A methionine on one of the target's helices sat at the heart of the site, in a nonpolar patch flanked by tyrosines and arginines. The target was an HTH marR-type domain-containing protein from Oceanospirillaceae, and the binder was a nanobody (VHH). All structures and effects on binding described here were computed, and none was measured.

Target sequence: MNHDANPGFLFADIGRLMRQRFQQQLDHSELTYAQARALIYISRYPGSRQVELAELMEIQPITLARLIDLLQQQQLVERRADPRDRRAYRLHTTAAAQNPLQQIRQIGAGIYEQMMDGLDARQRDELASSLVQIRSNLSGSQTPASTHPEPQPI

Starting nanobody sequence: QVQLVESGGGLVQPGGSLRLSCAASGFIDGIDQVAWFRQAPGKEREGVSWLNLDVSRTTYVDSVKDRFTISRHNANNTVYLQMNMLKPEDTAIYYCAAERLLLILGVPLFREYWGQGTQVTVSS

Backbone model:
Amino acid sequence: MNHDANPGFLFADIGRLMRQRFQQQLDHSELTYAQARALIYISRYPGSRQVELAELMEIQPITLARLIDLLQQQQLVERRADPRDRRAYRLHTTAAAQNPLQQIRQIGAGIYEQMMDGLDARQRDELASSLVQIRSNLSGSQTPASTHPEPQPI
Amino acid sequence: QVQLVESGGGLVQPGGSLRLSCAASGFIDGIDQVAWFRQAPGKEREGVSWLNLDVSRTTYVDSVKDRFTISRHNANNTVYLQMNMLKPEDTAIYYCAAERLLLILGVPLFREYWGQGTQVTVSS
Repeated sequence: MNHDANPGFLFADIGRLMRQRFQQQLDHSELTYAQARALIYISRYPGSRQVELAELMEIQPITLARLIDLLQQQQLVERRADPRDRRAYRLHTTAAAQNPLQQIRQIGAGIYEQMMDGLDARQRDELASSLVQIRSNLSGSQTPASTHPEPQPI
Repeated sequence: QVQLVESGGGLVQPGGSLRLSCAASGFIDGIDQVAWFRQAPGKEREGVSWLNLDVSRTTYVDSVKDRFTISRHNANNTVYLQMNMLKPEDTAIYYCAAERLLLILGVPLFREYWGQGTQVTVSS
């Protein structure tokens, strides 16, 4: 019981529960959670090199390569040769990906609302503020006004 | 909270042009996609155009490709839909929608925001 109230254990449990619910809502889809996640990242960062995308997703390059193979077999993504480096490919979604991406977005939006159920606007604002502070603490001294992109909001 | 307000709709003759505006206010940091949807009388809402803000990629449904252009003006947090060569079948209520991708603990969650819509009528 004390471990459930610890913020560190709560973050881990919440993460696991969000992934589990996402996977459950994909049960009628041809996509696994990992494939859906990769498709979202490719859609968000079109034209990325495979190694760059693997780093953003925090997965091994070989794992991403297999996910891209599966998504390409389903005609949802395509590899385009990088004109500046013939050993590299740039990743793009296809037109066929639009309906699956909309479904994935709807699942993610539904989980967000379920997660926040029972929290009023003040509580949601306080949670967001606390999470932003925690993220800043973990980012350390790399947050000064600089040429770096702004962090994504929670 | 994010608020989206559409404007620029109206009555126009076939072949004419209109420019729709979607002005965003509130906490807009992290909005990473803006889209235009439309709903004609008796039909379901359908997507028209998408703008991925961080990478400036645009996408269009085939029926409006080469006639419509989505763009952003950063100084006023406004996204535009320029509509040229308008046809009667373009008659609909046009909605602006915005999406924030939330990567919470590595899980891609989404928050969607919608405007109230603006009417476009191409010669009745």

Residues were numbered sequentially along each chain, without an antibody numbering scheme. In the starting model, a largely hydrophobic stretch of CDR3, L101 to F110, lay against target residues including M18, I40 and Y112. Binder D32 and D54 formed salt bridges with target R44, and binder E99 paired with target R105. Each mutant was made from the current lead, initially this starting nanobody, and compared with it.

R57Y replaced a CDR2 arginine that hydrogen-bonded to target T93. The mutant ranked far higher and became the current lead. The tyrosine only grazed T93, but elsewhere binder D32 gained a salt bridge with target R105, and binder V107 settled against target F22 and Y33. The benefit may have come from better seating of the whole nanobody, since the local contact did not explain it.

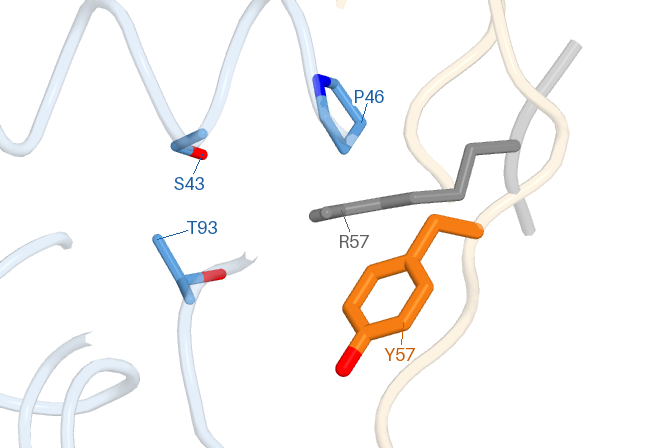
R57Y beside target S43, P46 and T93, with the old side chain in gray, the new one in orange and target residues in blue. Only one of the repeated predictions is pictured each time, with dashes for its possible hydrogen bonds; only those that persist from model to model count as bonds in the text.

V107F altered a CDR3 valine that rested against target M18, F22 and Y33. This change was predicted to destabilize the complex greatly and was discarded. No reliable pose emerged, which suggested that a phenyl ring was too large for the space the valine filled.

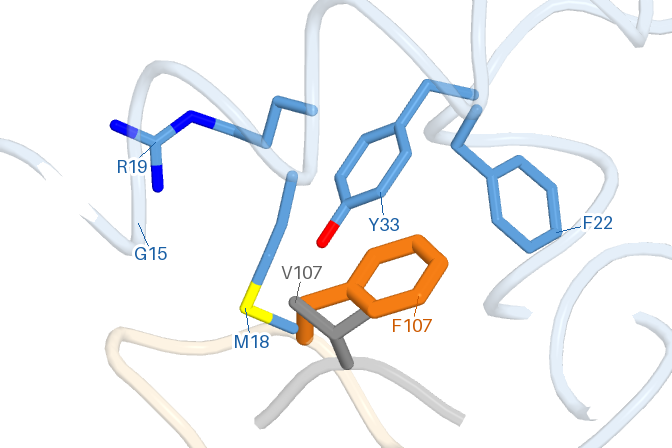
V107F with target G15, M18, R19, F22 and Y33.

D54K reversed the charge of a CDR2 aspartate that formed a salt bridge with target R44. The ranking hardly moved, and the current lead kept D54. The lysine still lay against R44 despite their like charges. This salt bridge apparently contributed little, as is common for ion pairs exposed to water.

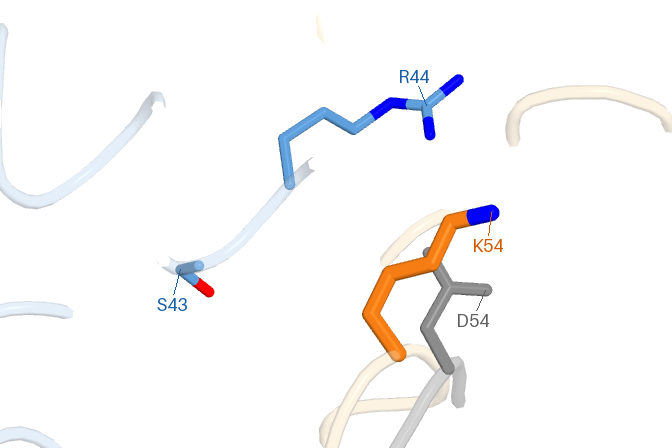
D54K near target S43 and R44, with the old binder laid onto the new pose.

L101R and F110M were made together in CDR3. Binder L101 touched target R44, while binder F110 lay against target I40, R105, G108 and A109 and shared a backbone hydrogen bond with G108. The mutant was expected to be a much weaker binder and was set aside. It could not be placed on the target with confidence. Repulsion between the new arginine and R44, loss of the aromatic ring, or both could have been responsible.

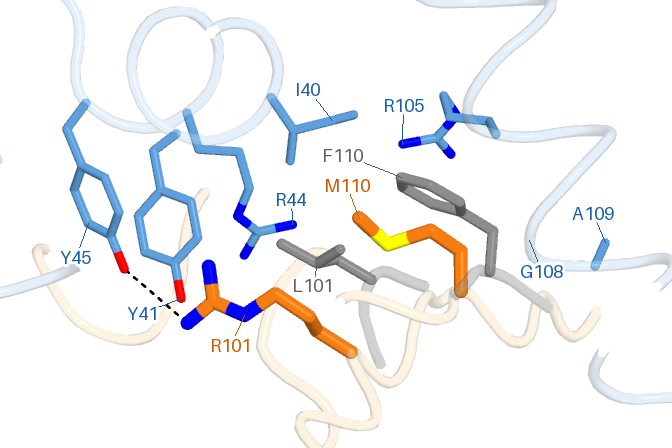
L101R and F110M among target I40, Y41, R44, Y45, R105, G108 and A109.

D32G in CDR1 and E99G in CDR3 replaced acidic residues that each formed a salt bridge with target R105. The pair ranked lower, so both acids stayed. Neither glycine kept a steady contact with the target. Leaving R105 without its charge partners was a plausible cause, although glycine may also have loosened the loops.

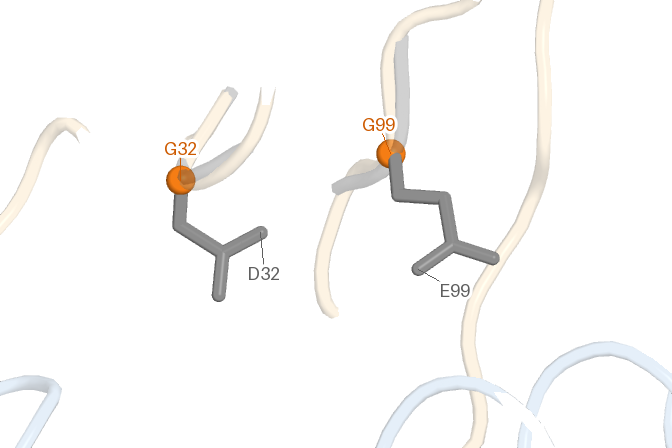
D32G and E99G, with the old binder laid onto the new pose and no target residue near enough to be drawn.

R111A changed a CDR3 arginine that touched target Y112, hydrogen-bonded to the backbone of target I154 and lay near the like-charged target R124. A less stable complex was predicted, and the change was dropped. Alanine still reached Y112, but the hydrogen bond was gone and binder E99 no longer packed against target R105. A long, positive side chain seemed useful here despite the nearby arginine.

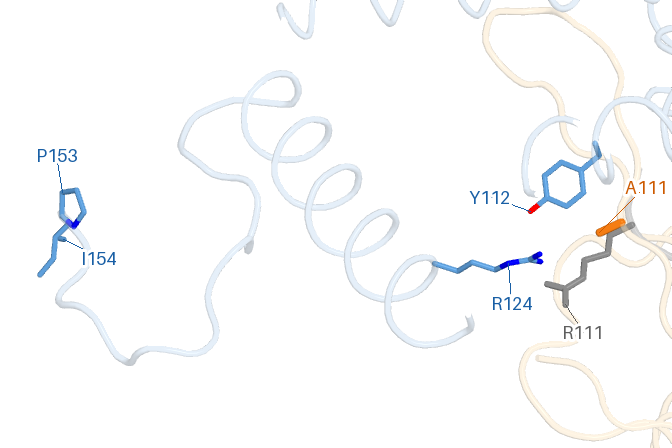
R111A with target Y112, R124, P153 and I154.

I104V involved a CDR3 isoleucine in contact with target M18, Y112 and M115. This mutant was expected to be a weaker binder and was not kept. Valine retained only M18, and binder L105 lost target G15, although binder Y57 and P108 picked up target T94 and F22, respectively. The shorter side chain probably left the hydrophobic recess underfilled.

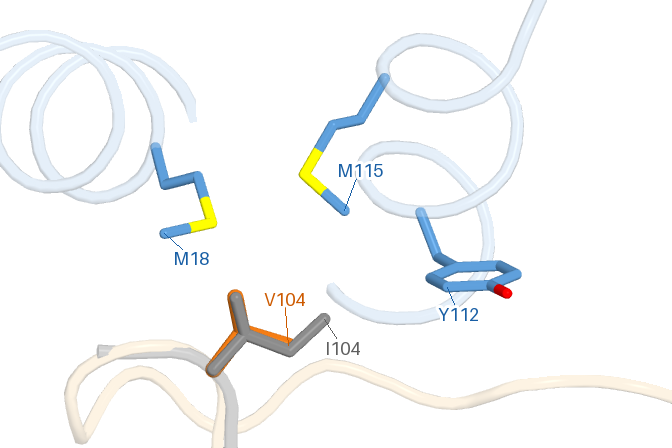
I104V against target M18, Y112 and M115.

F27E, W50Y and R111I spanned CDR1, CDR2 and CDR3. Binder F27 touched target P153, binder W50 touched target Q98, and binder R111 contacted target Y112 and I154. The combination ranked lower and was discarded. E27 made no lasting contact, Y50 lay against target Q102, and I111 kept only Y112. As with R111A, binder E99 lost its packing against target R105, hinting at a shared cause, though the effects of the changes could not be separated.

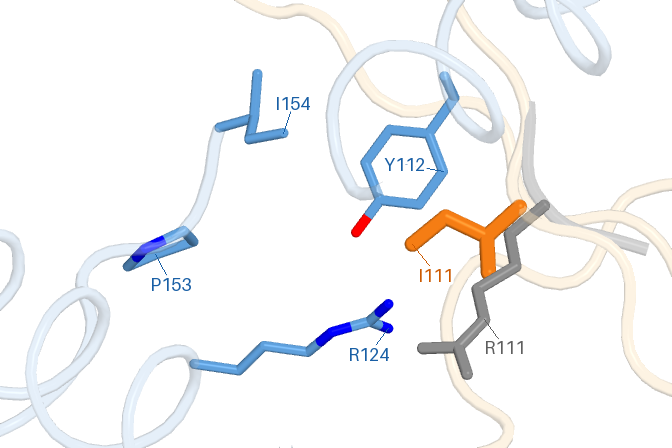
R111I with target Y112, R124, P153 and I154.

F27L changed the same CDR1 neighbor of target P153, and G106S changed a CDR3 glycine whose backbone hydrogen-bonded to target R37. Together they were predicted to destabilize the complex severely, and neither was retained. Serine preserved the bond to R37, but L27 had no steady contact, binder E99 stopped packing against target R105, and binder F110 lost its backbone bond to target G108. The loop may have needed a backbone shape that glycine adopts more easily, although G106S was not tested alone.

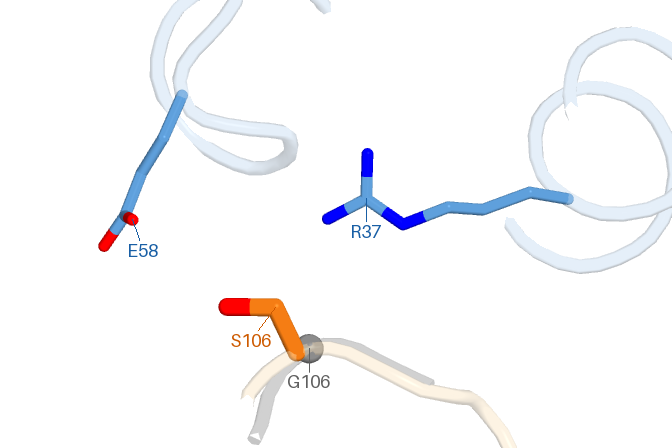
G106S near target R37 and E58.

Q33N in CDR1 and V55A in CDR2 shortened residues that touched target R105 and P46, respectively. The mutant ranked higher, and both changes entered the current lead. N33 stayed against R105, whereas A55 only brushed P46. Nearby, binder N52 gained a hydrogen bond to target S43, binder D54 met P46, and binder Y57 hydrogen-bonded to the backbone of target T93. The smaller side chains may have let CDR2 settle closer.

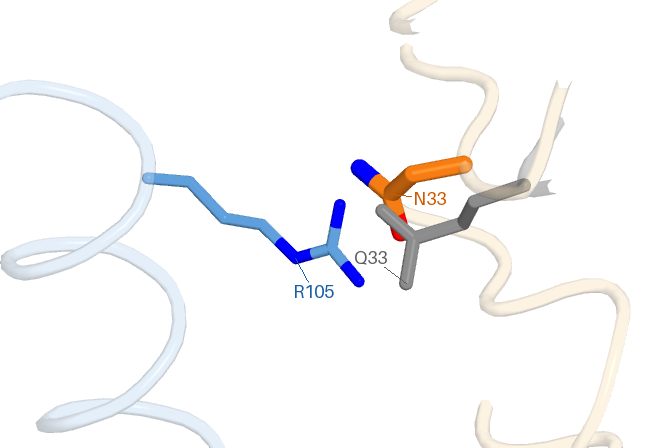
Q33N beside target R105.

D32Y in CDR1 was combined with L101Q and I104F in CDR3. On the target, the aspartate touched R44 and paired with R105, the leucine touched I40 and R44, and the isoleucine touched M18, Y112 and M115. A far weaker binder was predicted, and the current lead stood. The model gave no dependable pose. A lost salt bridge, a polar group at a nonpolar contact and crowding at position 104 were all possible causes.

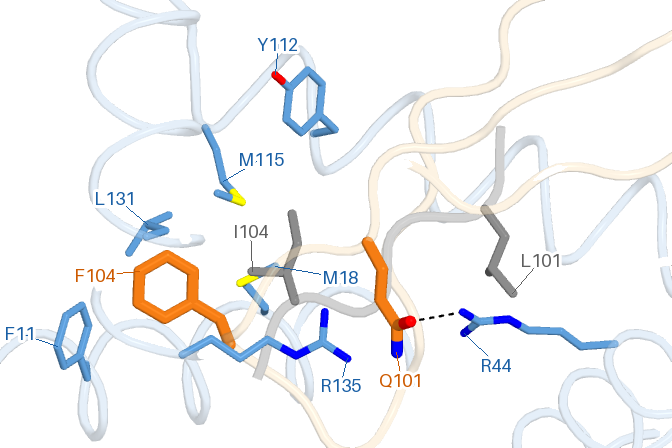
I104F and L101Q with target residues including F11, M18, R44, Y112 and M115.

I104H changed only the isoleucine that faced target M18, Y112 and M115. It ranked far lower and was rejected. The binding pose became uncertain, probably because a flat, polar imidazole suited this hydrophobic recess poorly. Taken with I104V, the result suggested that both size and nonpolar character mattered here.

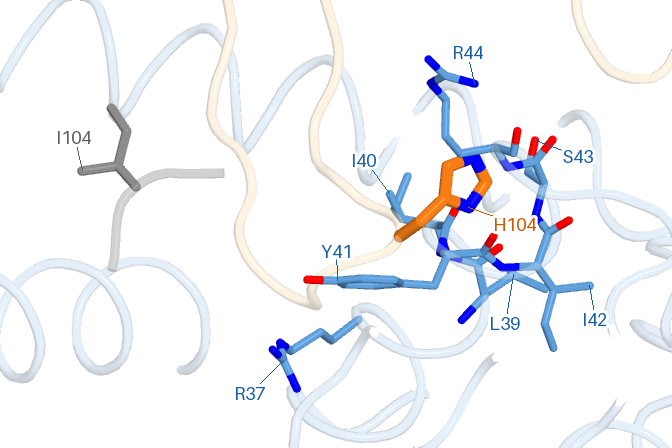
The I104H mutant laid onto the earlier design's pose, with target R37 and L39 through R44.

S56D altered a CDR2 serine with no steady target contact, and E112Y altered a CDR3 glutamate that touched target A109. The pair was predicted to stabilize the complex and was carried forward. D56 remained unengaged, while the binder's new Y112 lay against target R105 as well as A109. Binder D32 switched its salt bridge from target R105 to R44, binder N33 left R105, and framework residues F37 and G47 took over from binder W50 at target Q102. An aromatic ring against the arginine was a plausible source of the gain, but the aspartate could also have helped.

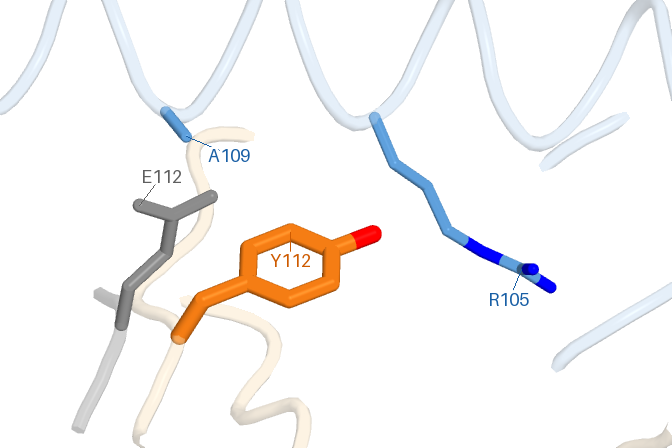
Binder E112Y against target R105 and A109.

D54E lengthened the CDR2 aspartate paired with target R44, and R100Q replaced a CDR3 arginine without a steady target contact. The mutant ranked lower and was not adopted. Neither new residue engaged the target. Binder L101 regained target I40, but hydrogen bonds from binder G47 to target Q102 and from binder Y57 to target R80 disappeared. Because D54K had been tolerated, the lost salt bridge was an unlikely sole cause, and R100 may have supported the shape of CDR3.

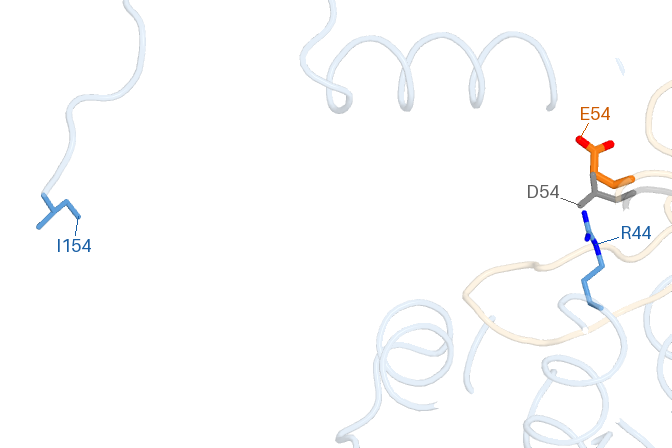
D54E with target R44 and I154.

L53Y changed a CDR2 leucine that made no lasting target contact, while Y112K changed the binder tyrosine lying on target R105 and A109. The result was expected to be a weaker binder, and both changes were dropped. Neither new side chain held a contact, and the pose shifted. Binder D32 parted from target R44, although binder N33 returned to R105. A lysine could have been repelled by R105, but an indirect effect of Y53 was not excluded.

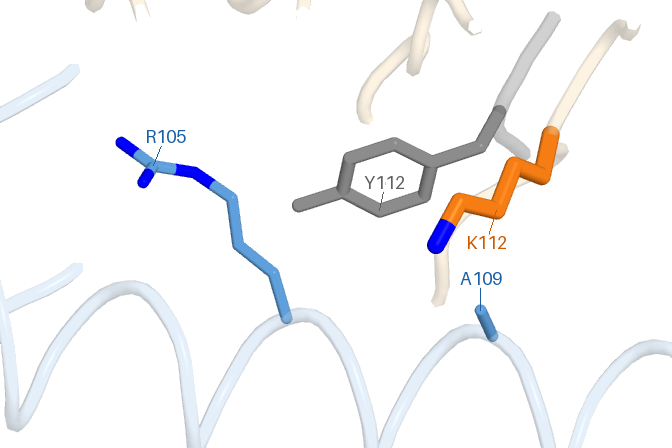
Binder Y112K near target R105 and A109.

L53A, at that same CDR2 position, was paired with L102A, at a CDR3 leucine that touched target Y112. This mutant ranked far lower, so both leucines remained. A102 still reached the tyrosine, but the nanobody moved, separating binder F37 and G47 from target Q102 and binder W50 from target Q98. The bulk of one or both leucines may have braced the loops in their binding arrangement.

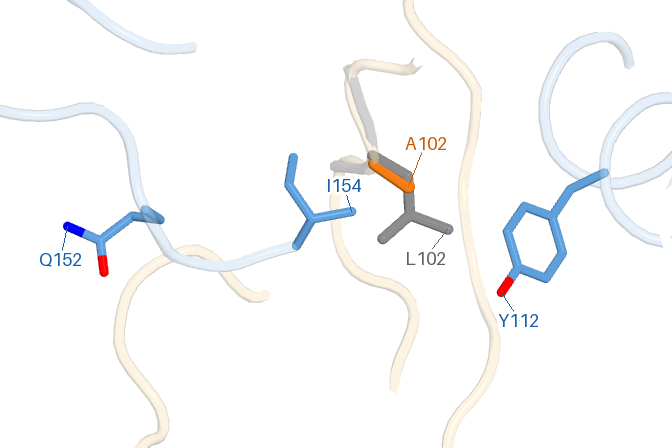
L102A with target Y112, Q152 and I154.

I28L in CDR1 and T58P in CDR2 affected residues with no steady target contact, and the accompanying R111K affected the CDR3 arginine on target Y112. The mutant was expected to be a stronger binder and became the current lead. K111 kept that contact and the positive charge that alanine and isoleucine had lacked, while L28 and P58 stayed unengaged. Binder W50 replaced binder F37 at target Q102, and binder Y112 lost target R105. These contacts did not explain the gain, though proline may have stiffened CDR2.

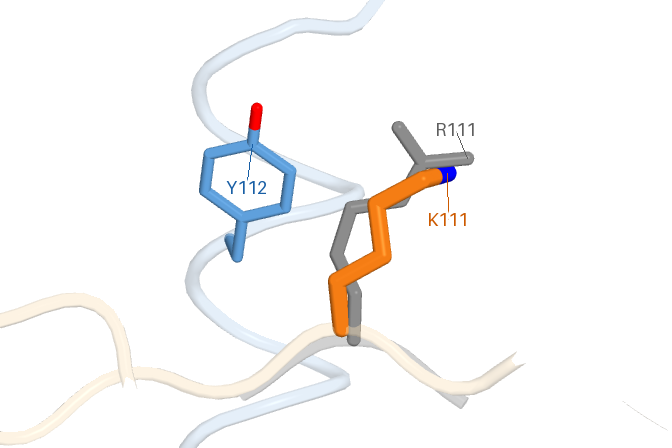
R111K beside target Y112.

D32F replaced the CDR1 aspartate paired with target R44, and L103P replaced a CDR3 leucine resting on target Y41. The changes were predicted to destabilize the complex and were not kept. F32 touched R44 without a salt bridge, and P103 scarcely reached Y41. Binder F110 and Y112 recovered contacts with target G108 and R105, respectively, but these apparently did not offset the lost charge pair, the reduced packing or the constraint of proline on the loop.

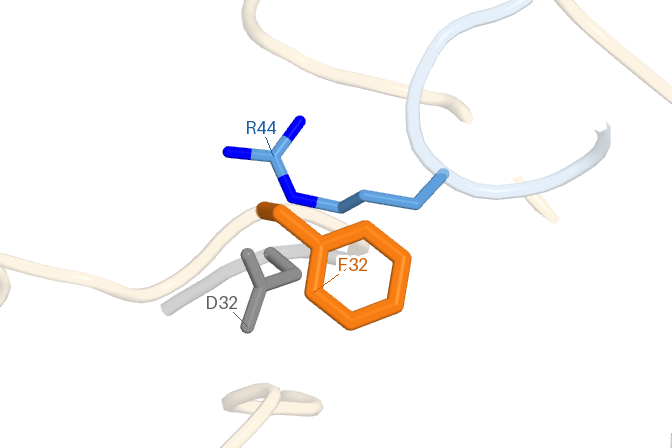
D32F beside target R44.

The best design overall carried I28L, Q33N, V55A, S56D, R57Y, T58P, R111K and E112Y. It ranked far higher than the starting nanobody, and its interface was predicted with confidence.

Final nanobody sequence: QVQLVESGGGLVQPGGSLRLSCAASGFLDGIDNVAWFRQAPGKEREGVSWLNLDADYPTYVDSVKDRFTISRHNANNTVYLQMNMLKPEDTAIYYCAAERLLLILGVPLFKYYWGQGTQVTVSS

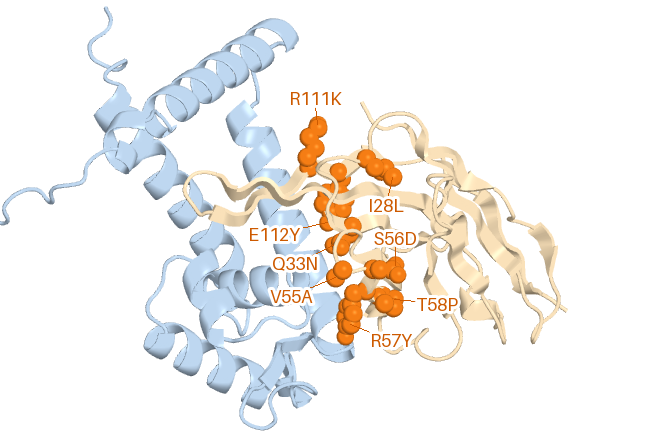
The whole final complex, with the target in pale blue, the binder in pale orange and side chains that differ from the start as orange spheres.

The predictions favored a binder that covered the patch around target M18 with closely fitted aliphatic side chains from CDR3. Isoleucine suited binder position 104, against target M18, Y112 and M115, and valine suited position 107, against target M18, F22 and Y33. Binder L105, P108 and L109 completed this surface but were never varied. Leucines at 101 to 103, G106 at target R37 and F110 between target I40 and A109 also appeared worth keeping, although that evidence came from combined changes.

Around this core, the favored designs offered acidic partners to the target's arginines, with binder D32 at R44 and binder E99 at R105, whereas the charge at binder position 54 mattered little. They kept a long, positive side chain at 111 beside target Y112 and placed a tyrosine at binder position 112 against target A109. Tyrosine at 57 gave the clearest gain from a single change, and in the final model it lay on target P46 and hydrogen-bonded to target R80 and H92. The predictions argued against shrinking position 104 or making it polar, putting a bulky ring at 107, and stripping the acids from 32 and 99 together. They favored preserving the hydrophobic loop and refining the residues around its edge.